How does an antibody grip a surface crowded with negative charge? This site on a heme-binding protein from a Synergistaceae bacterium is largely helical, with glutamates set among lysines and hydrophobic side chains. Burying a carboxylate costs it its water, so a binder must offer polar partners in return while fitting the greasy patches nearby. All structures and binding effects described here are computed predictions, not measurements.

The target sequence: MALNLKKAESILKKAVLKSEELNLNVAIAIFDSENDLVLFQKMDNTPDLCVKLSQAKALTALKLMNDTDKFSYLVTKNTGILSGIRYEGSISLIGGGKIILENGLAVGALGISGGTEEQDVEVAAFAISDCV

The starting antibody Fv: VH: DVQLQESGPSLVKPSQTLSLTCSVTGDSITSAAWSWIRKFPGNRLEYMGYVTSSGSTGYNPSLKSRISITRDTSKNQYYLDLNSVTTEDTATYYCANYGRGYWGQGTLVTVSA VL: DIVLTQSPATLSVTPGNSVSLSCRASQSVSSSLHWYQQKSHESPRLLIKYASQRASGIPSRFRGRGRGTRFRLSINSVETEDFGMYFCQQSLLFPYTFGGGTKLEIK

Predicted complex (target, then binder):
Amino acid sequence: MALNLKKAESILKKAVLKSEELNLNVAIAIFDSENDLVLFQKMDNTPDLCVKLSQAKALTALKLMNDTDKFSYLVTKNTGILSGIRYEGSISLIGGGKIILENGLAVGALGISGGTEEQDVEVAAFAISDCV
Amino acid sequence: DVQLQESGPSLVKPSQTLSLTCSVTGDSITSAAWSWIRKFPGNRLEYMGYVTSSGSTGYNPSLKSRISITRDTSKNQYYLDLNSVTTEDTATYYCANYGRGYWGQGTLVTVSA
Amino acid sequence: DIVLTQSPATLSVTPGNSVSLSCRASQSVSSSLHWYQQKSHESPRLLIKYASQRASGIPSRFRGRGRGTRFRLSINSVETEDFGMYFCQQSLLFPYTFGGGTKLEIK
Repeated sequence: MALNLKKAESILKKAVLKSEELNLNVAIAIFDSENDLVLFQKMDNTPDLCVKLSQAKALTALKLMNDTDKFSYLVTKNTGILSGIRYEGSISLIGGGKIILENGLAVGALGISGGTEEQDVEVAAFAISDCV
Repeated sequence: DVQLQESGPSLVKPSQTLSLTCSVTGDSITSAAWSWIRKFPGNRLEYMGYVTSSGSTGYNPSLKSRISITRDTSKNQYYLDLNSVTTEDTATYYCANYGRGYWGQGTLVTVSA
Repeated sequence: DIVLTQSPATLSVTPGNSVSLSCRASQSVSSSLHWYQQKSHESPRLLIKYASQRASGIPSRFRGRGRGTRFRLSINSVETEDFGMYFCQQSLLFPYTFGGGTKLEIK
């Protein structure tokens, strides 16, 4: 089952709402399970680095088939994984990348960048809170 | 420094609308999100709802048909309206900048005949 | 809604001793768990944000830890000004919810 634009727009609206509550400007990237960009939005005054970082977080979540914050601890404790990351130019293990589920199946991923790691995770979790 | 101050009636009759004002100084209400939170007798806290910098609102589902949060940017104030109150709505009401941890002093509102 | 259960409900302590307060969430809140102190006739005061980060101006004797569903607030060498109510609060999923509180009182 593929992530469609209507679902992506709903996720994006919730991400914007939570970001505004936290007084944050974020970049929001949504990819489908084929690694294709479905939707992207940069809020005004978001740092340029966040554009690429939000996309990297989403794609990393897809490559790992899990949330990026869950693996950050494992990566810092495993030099073999760190070496692999150095050869992969588009990986970000900073929290804010989350798998989008529908009926228990991974249909895409979301990446958030613009706040602290904890804030980016909070925005991402809120945005997908209706996705199971 | 940001300061928040609640104002409004201390006594409201059942079935009426409870209306409170939060006056904000030290920041523009369009620069952040603002909340209403209440504390019942017995120390139970309830998050009621918020208004964002863009004017979007979110309401606790337990209150959604009765609650309205609005603002007046020219007065730098935001408001709580809670319709059709009962004695169960007796509480201390706080306005807050939730994301920054600033709270007003709170105002006790008693609902009784 | 995410239910936060605080224990104990009341904790009696002699000043100078250390205490630990517990907060358990009904489902994971990741690190989006905050601690507030409220003394009689005062507004709540943010102590710890995001499980472990002290808010500005909070003494180092306050320490938070935890992730997911289990969180603790520790107060080393309790001072007389520390007595009052302590609440945990989650900000991950709306509606945001508070724990029932722990009353810290003099023994």

H: and L: mark the binder's heavy and light chains, and unprefixed residues belong to the target. Numbering is sequential along each chain, not by an antibody scheme.

In the starting design, our initial lead, H:Y50 rests on L17, while H:T52 and H:S54 hydrogen-bond to E20. L:Y96 bonds to K18 and E21, and L:S32, L:Y50 and L:S91 converge on E122. L:R67 forms a salt bridge with D69.

True or false: with H:S56F + H:R100S, the candidate no longer binds as well as the current lead? True; predicted binding is far weaker. H:S56 only grazes L17 and E20, and H:R100 grazes N23, yet the candidate finds no reliable pose. Such faint contacts do not explain the loss, though removing a positive charge near an acidic surface may contribute.

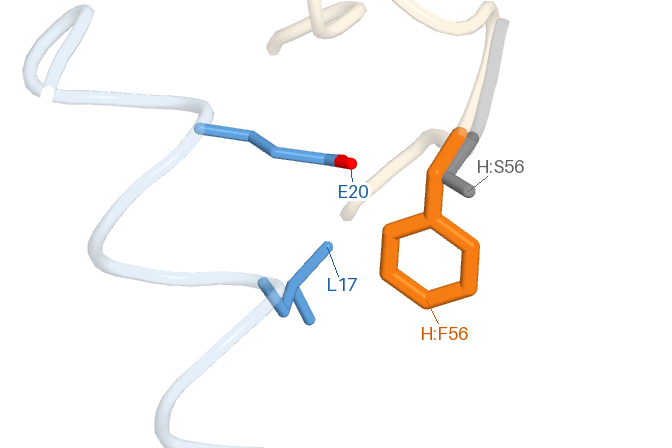
H:S56F near L17 and E20, overlaid on the earlier pose, with the old side chain gray, the new one orange and target residues blue. Only one of the repeated predictions is pictured each time, with dashes for its possible hydrogen bonds; some don't hold up in repeat predictions, and the text doesn't count them.

Following H:Y50W + H:R100G + L:H34Y, how does the candidate compare with the current lead? It is predicted to bind far worse. H:Y50 packs against L17, while the other two positions lie at the fringes of N23 and E122. No dependable pose remains. The larger rings may crowd the interface, but the changes cannot be separated.

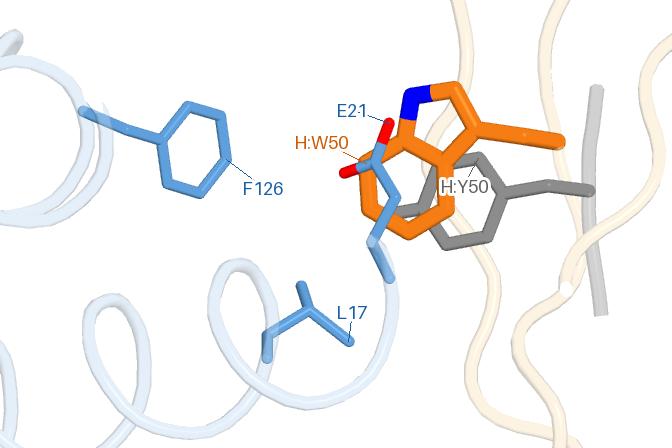
H:Y50W with L17, E21 and F126.

If H:S53F + L:Y50V + L:L92G are made, is the result a stronger or weaker binder? Much weaker, by prediction, with no settled pose. H:S53 hardly reaches E20, but L:Y50 in CDR-L2 lies across E118, Q119 and E122 and hydrogen-bonds to E122. Valine offers neither that reach nor a hydroxyl, and glycine removes the side chain that L:L92 lays against E122 and A125.

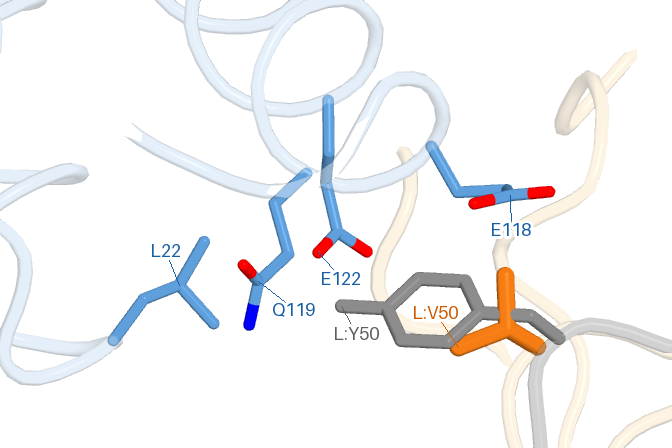
L:Y50V overlaid on the earlier pose, with L22, E118, Q119 and E122.

What is the call on H:R100K + L:Q53Y + L:L92F: keep, cut or indifferent? Cut; predicted binding falls sharply, and the pose becomes uncertain. Lysine preserves the charge at H:100, but the candidate replaces L:Q53, a hydrogen-bond partner of E118, and puts a rigid ring where leucine fits against E122 and A125. Either could be costly.

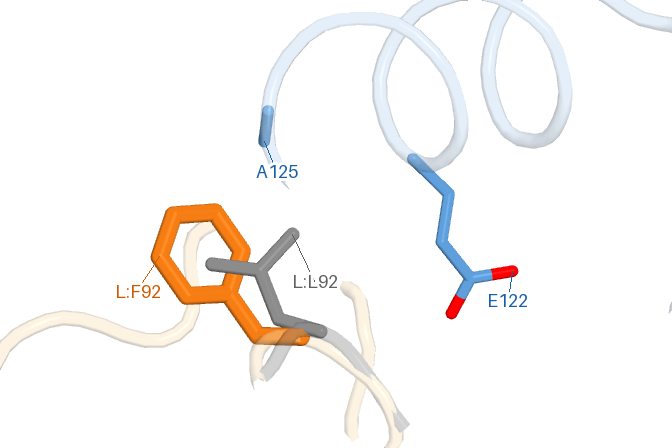
L:L92F overlaid on the earlier pose, with E122 and A125.

True or false: H:Y98M + L:Y50L leaves the candidate binding less well than the current lead? True; it is expected to bind far less well, and no convincing pose emerges. H:Y98 only brushes E21, so the likelier culprit is the loss of L:Y50. Leucine supplies hydrophobic bulk but cannot hydrogen-bond to E122.

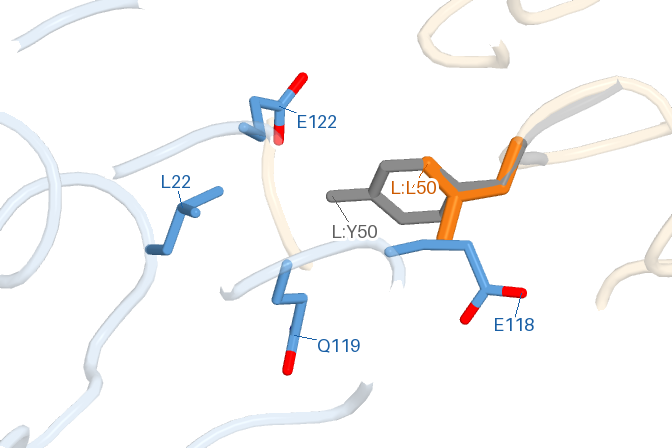
L:Y50L overlaid on the earlier pose, with L22, E118, Q119 and E122.

After H:Y50W + L:Y50I, where does the candidate stand against the current lead? Far behind in predicted binding, again without a trustworthy pose. The changes disturb both the packing on L17 and the bond to E122. Aliphatic side chains at L:50 seem poorly suited to this polar patch, although none has appeared alone.

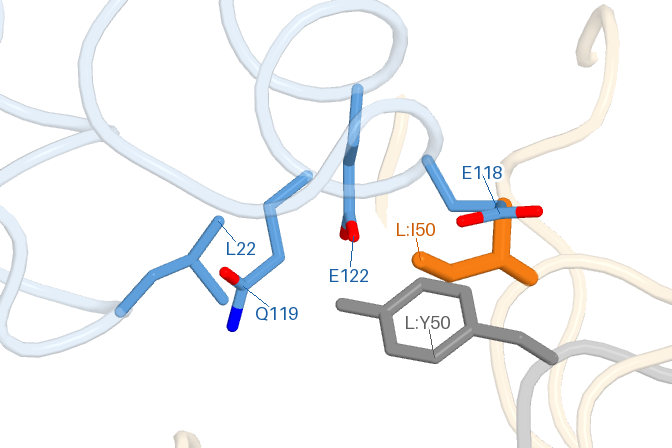
L:Y50I with L22, E118, Q119 and E122.

Would H:S31D + H:G58L give a stronger or weaker binder? Stronger, in the prediction, and both changes carry forward. H:G58 in CDR-H2 makes no steady contact, whereas leucine reaches L17 and F126, plausibly shielding their hydrophobic surfaces from water. In CDR-H1, H:D31 turns a passing touch with N23 into a backbone hydrogen bond. H:Y50 also gains a bond to E21, so credit belongs to the pair.

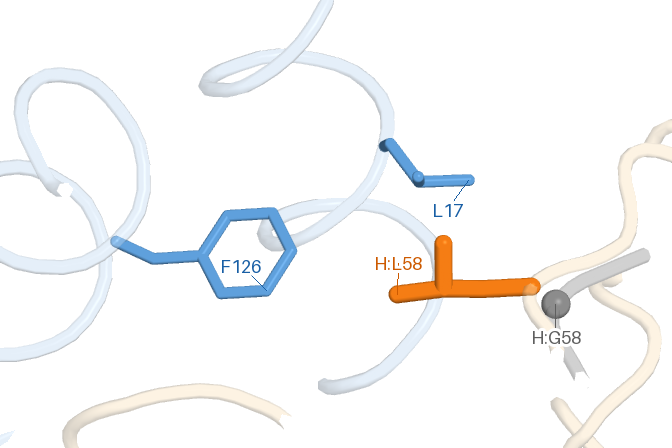
H:G58L with L17 and F126.

Keep, cut or indifferent on H:S54Y + L:L92I + L:F94R? Cut; modelled binding worsens. Tyrosine packs on E20 but gives up the serine's hydrogen bond, and isoleucine holds A125 but lets go of E122. L:F94 rests on F126, whereas arginine finds no steady partner. H:Y50 also leaves L17, and gains by H:Y98 at E21 and L:Q53 at E118 apparently do not compensate.

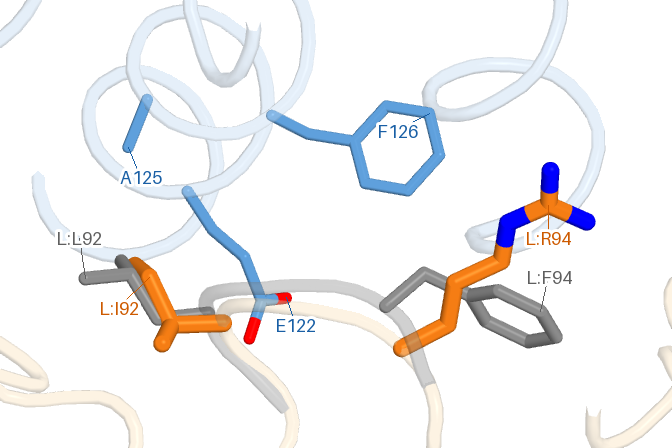
L:L92I + L:F94R with E122, A125 and F126.

True or false: with H:D31S + H:L58F + L:L92F, the candidate falls short of the current lead? True, and by a wide predicted margin, with no reliable pose. It reverts the residue that bonds to N23 and swaps rings for the leucines on L17 and F126 and on E122 and A125. Shape may matter here as much as hydrophobicity.

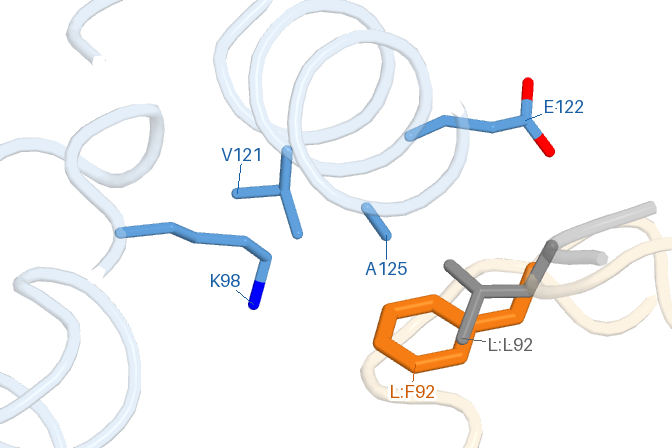
L:L92F with K98, V121, E122 and A125.

Following H:T52V + H:S56D + H:R100Q, how does binding compare with the current lead? It is predicted to be comparable, so the lead stays. Valine trades the threonine's hydrogen bond to E20 for packing across L17, E20 and E21, and H:Y98 settles on E21. However, H:D56 puts a negative charge near E20, H:Q100 has no steady contact, and H:D31 loses N23. Gains and losses may cancel. Evidently the pose can survive without H:R100.

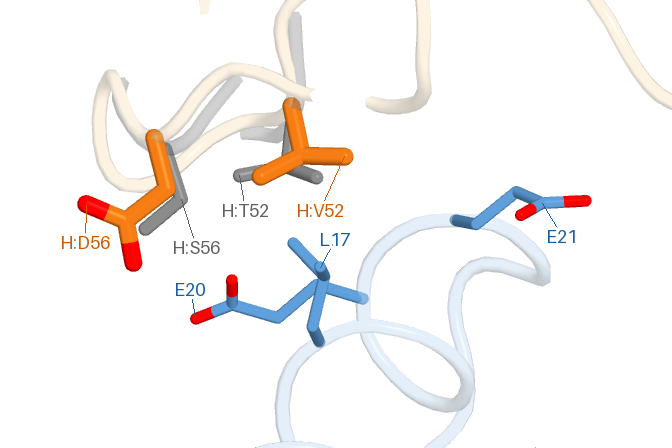
H:T52V + H:S56D with L17, E20 and E21.

If the changes are L:Y50D + L:L92Y + L:L93F, is the binder stronger or weaker? Far weaker, as computed, with no settled pose. Aspartate replaces the tyrosine lying on E118 and E122 with a charge likely to repel both. That could mask any effect of replacing the CDR-L3 leucines, which pack on E122, A125 and S129.

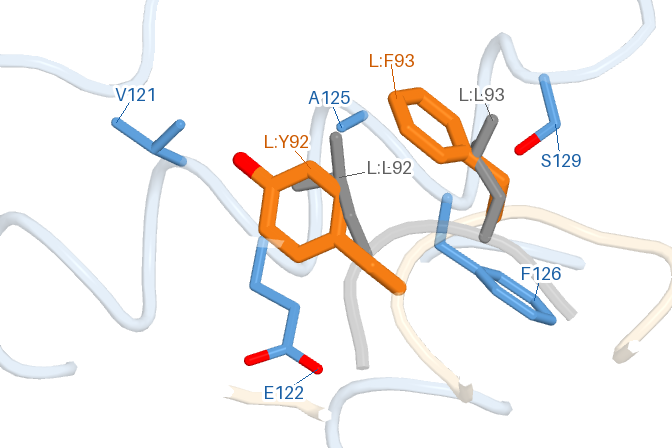
L:L92Y + L:L93F with V121, E122, A125, F126 and S129.

What is the call on H:Y50F + L:Y50H + L:L92G? Cut; predicted binding is much poorer, although a pose survives. H:F50 still packs on L17 and E21 but cannot hydrogen-bond to E21. L:H50 retains the bond to E122 yet packs only on E118, and L:G92 abandons E122 and A125, merely grazing F126. L:S32 loses its bond to E122 too, while H:Y98 gains packing on E21. A donor at L:50 seems insufficient when the surrounding fit erodes.

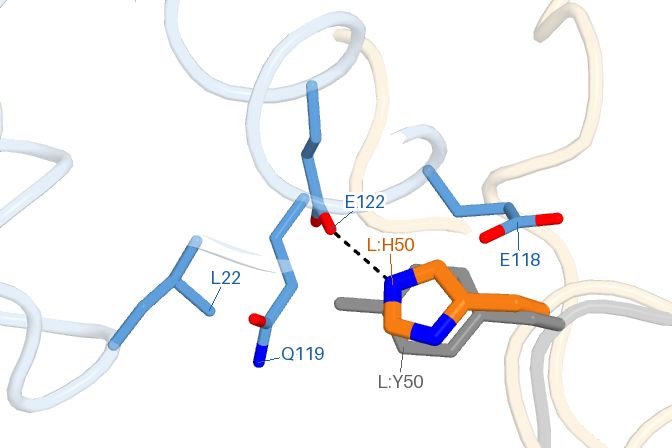
L:Y50H with L22, E118, Q119 and E122.

True or false: with H:A32D + H:T52V + L:L92Y, the candidate no longer matches the current lead? False; it is predicted to bind better, and becomes the lead. L:Y92 keeps the packing on A125 and, while giving up E122, reaches K98 with a hydrogen bond that leucine cannot make. H:D32 bonds to N23, where alanine has no steady contact, as H:D31 lets go. H:V52 again exchanges its E20 bond for broader packing. The earlier setback involving L:L92Y therefore probably reflects the accompanying changes.

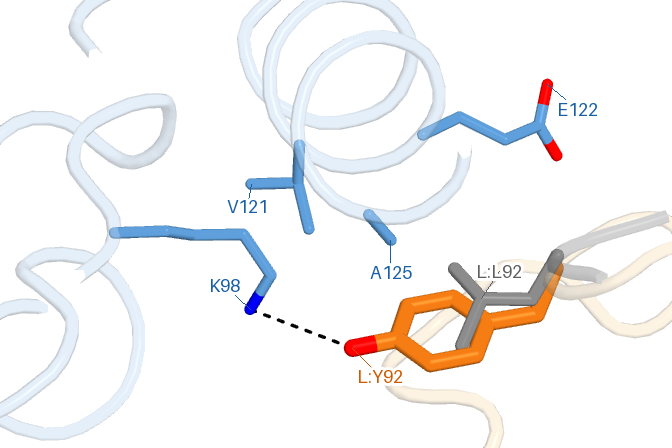
L:L92Y with K98, V121, E122 and A125.

Following L:S91N + L:Y92S, how does the candidate compare with the current lead? Its expected binding is far worse, and the pose is unresolved. L:S91 ties the two helices together, with a backbone hydrogen bond to K18 and a further bond to E122, and asparagine may not fit that geometry. Serine at L:92 keeps a hydroxyl but is probably too short to reach K98 or cover A125.

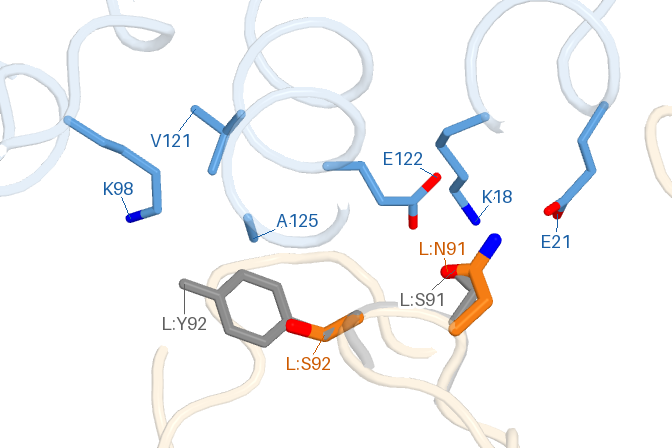
L:S91N + L:Y92S overlaid on the earlier pose, with K18, E21, K98, V121, E122 and A125.

Would you call the result of H:D32A + H:V52T + L:Y92F stronger or weaker? Weaker, according to the prediction. Threonine regains the E20 hydrogen bond but loses packing on L17 and E21, and alanine barely reaches N23. Phenylalanine covers A125 without bonding to K98, and L:F94 slips off F126. Since the pose holds, L:F92 alone seems unlikely to explain the earlier collapses.

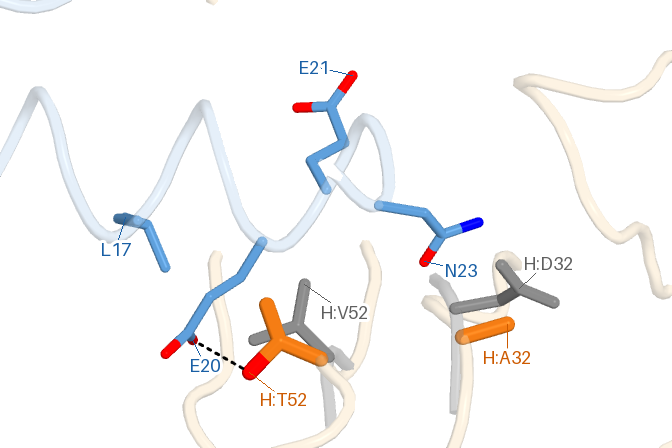
H:D32A + H:V52T with L17, E20, E21 and N23.

Keep, cut or indifferent on H:Y50Q + H:S53P + H:G99P? Keep; predicted binding improves, and all three enter the lead. Glutamine preserves the tyrosine's hydrogen bond and packing at E21 with less bulk. H:P53 packs on E20, which serine only brushes, and H:P99 in CDR-H3 reaches L22, where glycine has no steady contact. The prolines may also stiffen their loops. H:S54 adds a backbone bond to E20, and H:Y98 bonds to K18 and packs on E21, apparently outweighing the contacts that H:D32 loses at N23 and H:V52 at L17.

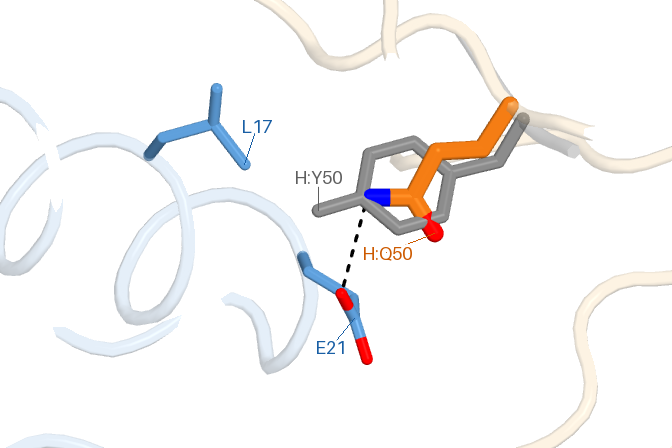
H:Y50Q with L17 and E21.

True or false: with L:S31N + L:Y92F, the candidate binds less well than the current lead? True; predicted binding is weaker. L:31 only skims E118 with either side chain. L:F92 stays on A125 but loses K98, and L:F94 again leaves F126. This repeated pattern suggests that the tyrosine hydroxyl both bonds to the lysine and helps position CDR-L3.

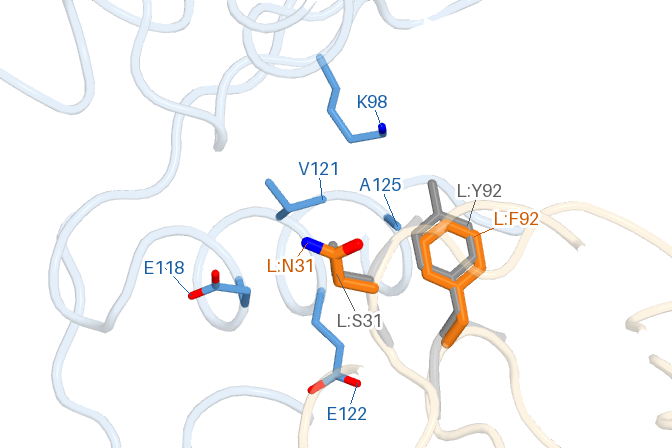
L:S31N + L:Y92F with K98, E118, V121, E122 and A125.

The best design overall carries H:S31D + H:A32D + H:Y50Q + H:T52V + H:S53P + H:G58L + H:G99P + L:L92Y. It is predicted to bind far better than the start, with a confidently modelled interface.

Its sequence: VH: DVQLQESGPSLVKPSQTLSLTCSVTGDSITDDAWSWIRKFPGNRLEYMGQVVPSGSTLYNPSLKSRISITRDTSKNQYYLDLNSVTTEDTATYYCANYPRGYWGQGTLVTVSA VL: DIVLTQSPATLSVTPGNSVSLSCRASQSVSSSLHWYQQKSHESPRLLIKYASQRASGIPSRFRGRGRGTRFRLSINSVETEDFGMYFCQQSYLFPYTFGGGTKLEIK

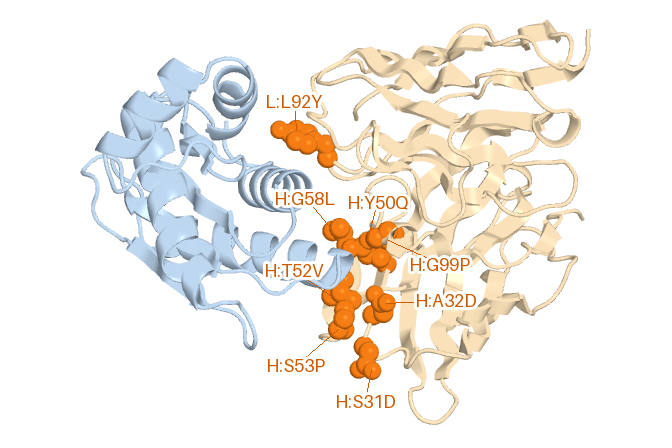
The whole final complex, with the target pale blue, the binder pale orange and side chains that differ from the start as orange spheres.

What, then, does this target want? The predictions favor meeting its glutamates mainly with neutral hydrogen-bonding groups: L:Y50, L:S32 and L:S91 at E122, H:Q50, H:Y98 and L:Y96 at E21, and H:S54 at E20. Those last two tyrosines also hold K18, and L:R67 pairs with D69. At L:92 they favor tyrosine, whose ring covers A125 while its hydroxyl reaches K98. Nonpolar side chains complete the fit, with H:L58 and L:F94 on F126, H:V52 and H:P53 against E20, H:P99 on L22 and L:L93 on S129.

The predictions argue against replacing L:Y50, shrinking L:92 or removing its hydroxyl, putting tryptophan at H:50 or arginine at L:94, and setting carboxylates beside the glutamates. Because every candidate combines changes, these preferences for individual positions remain inferences.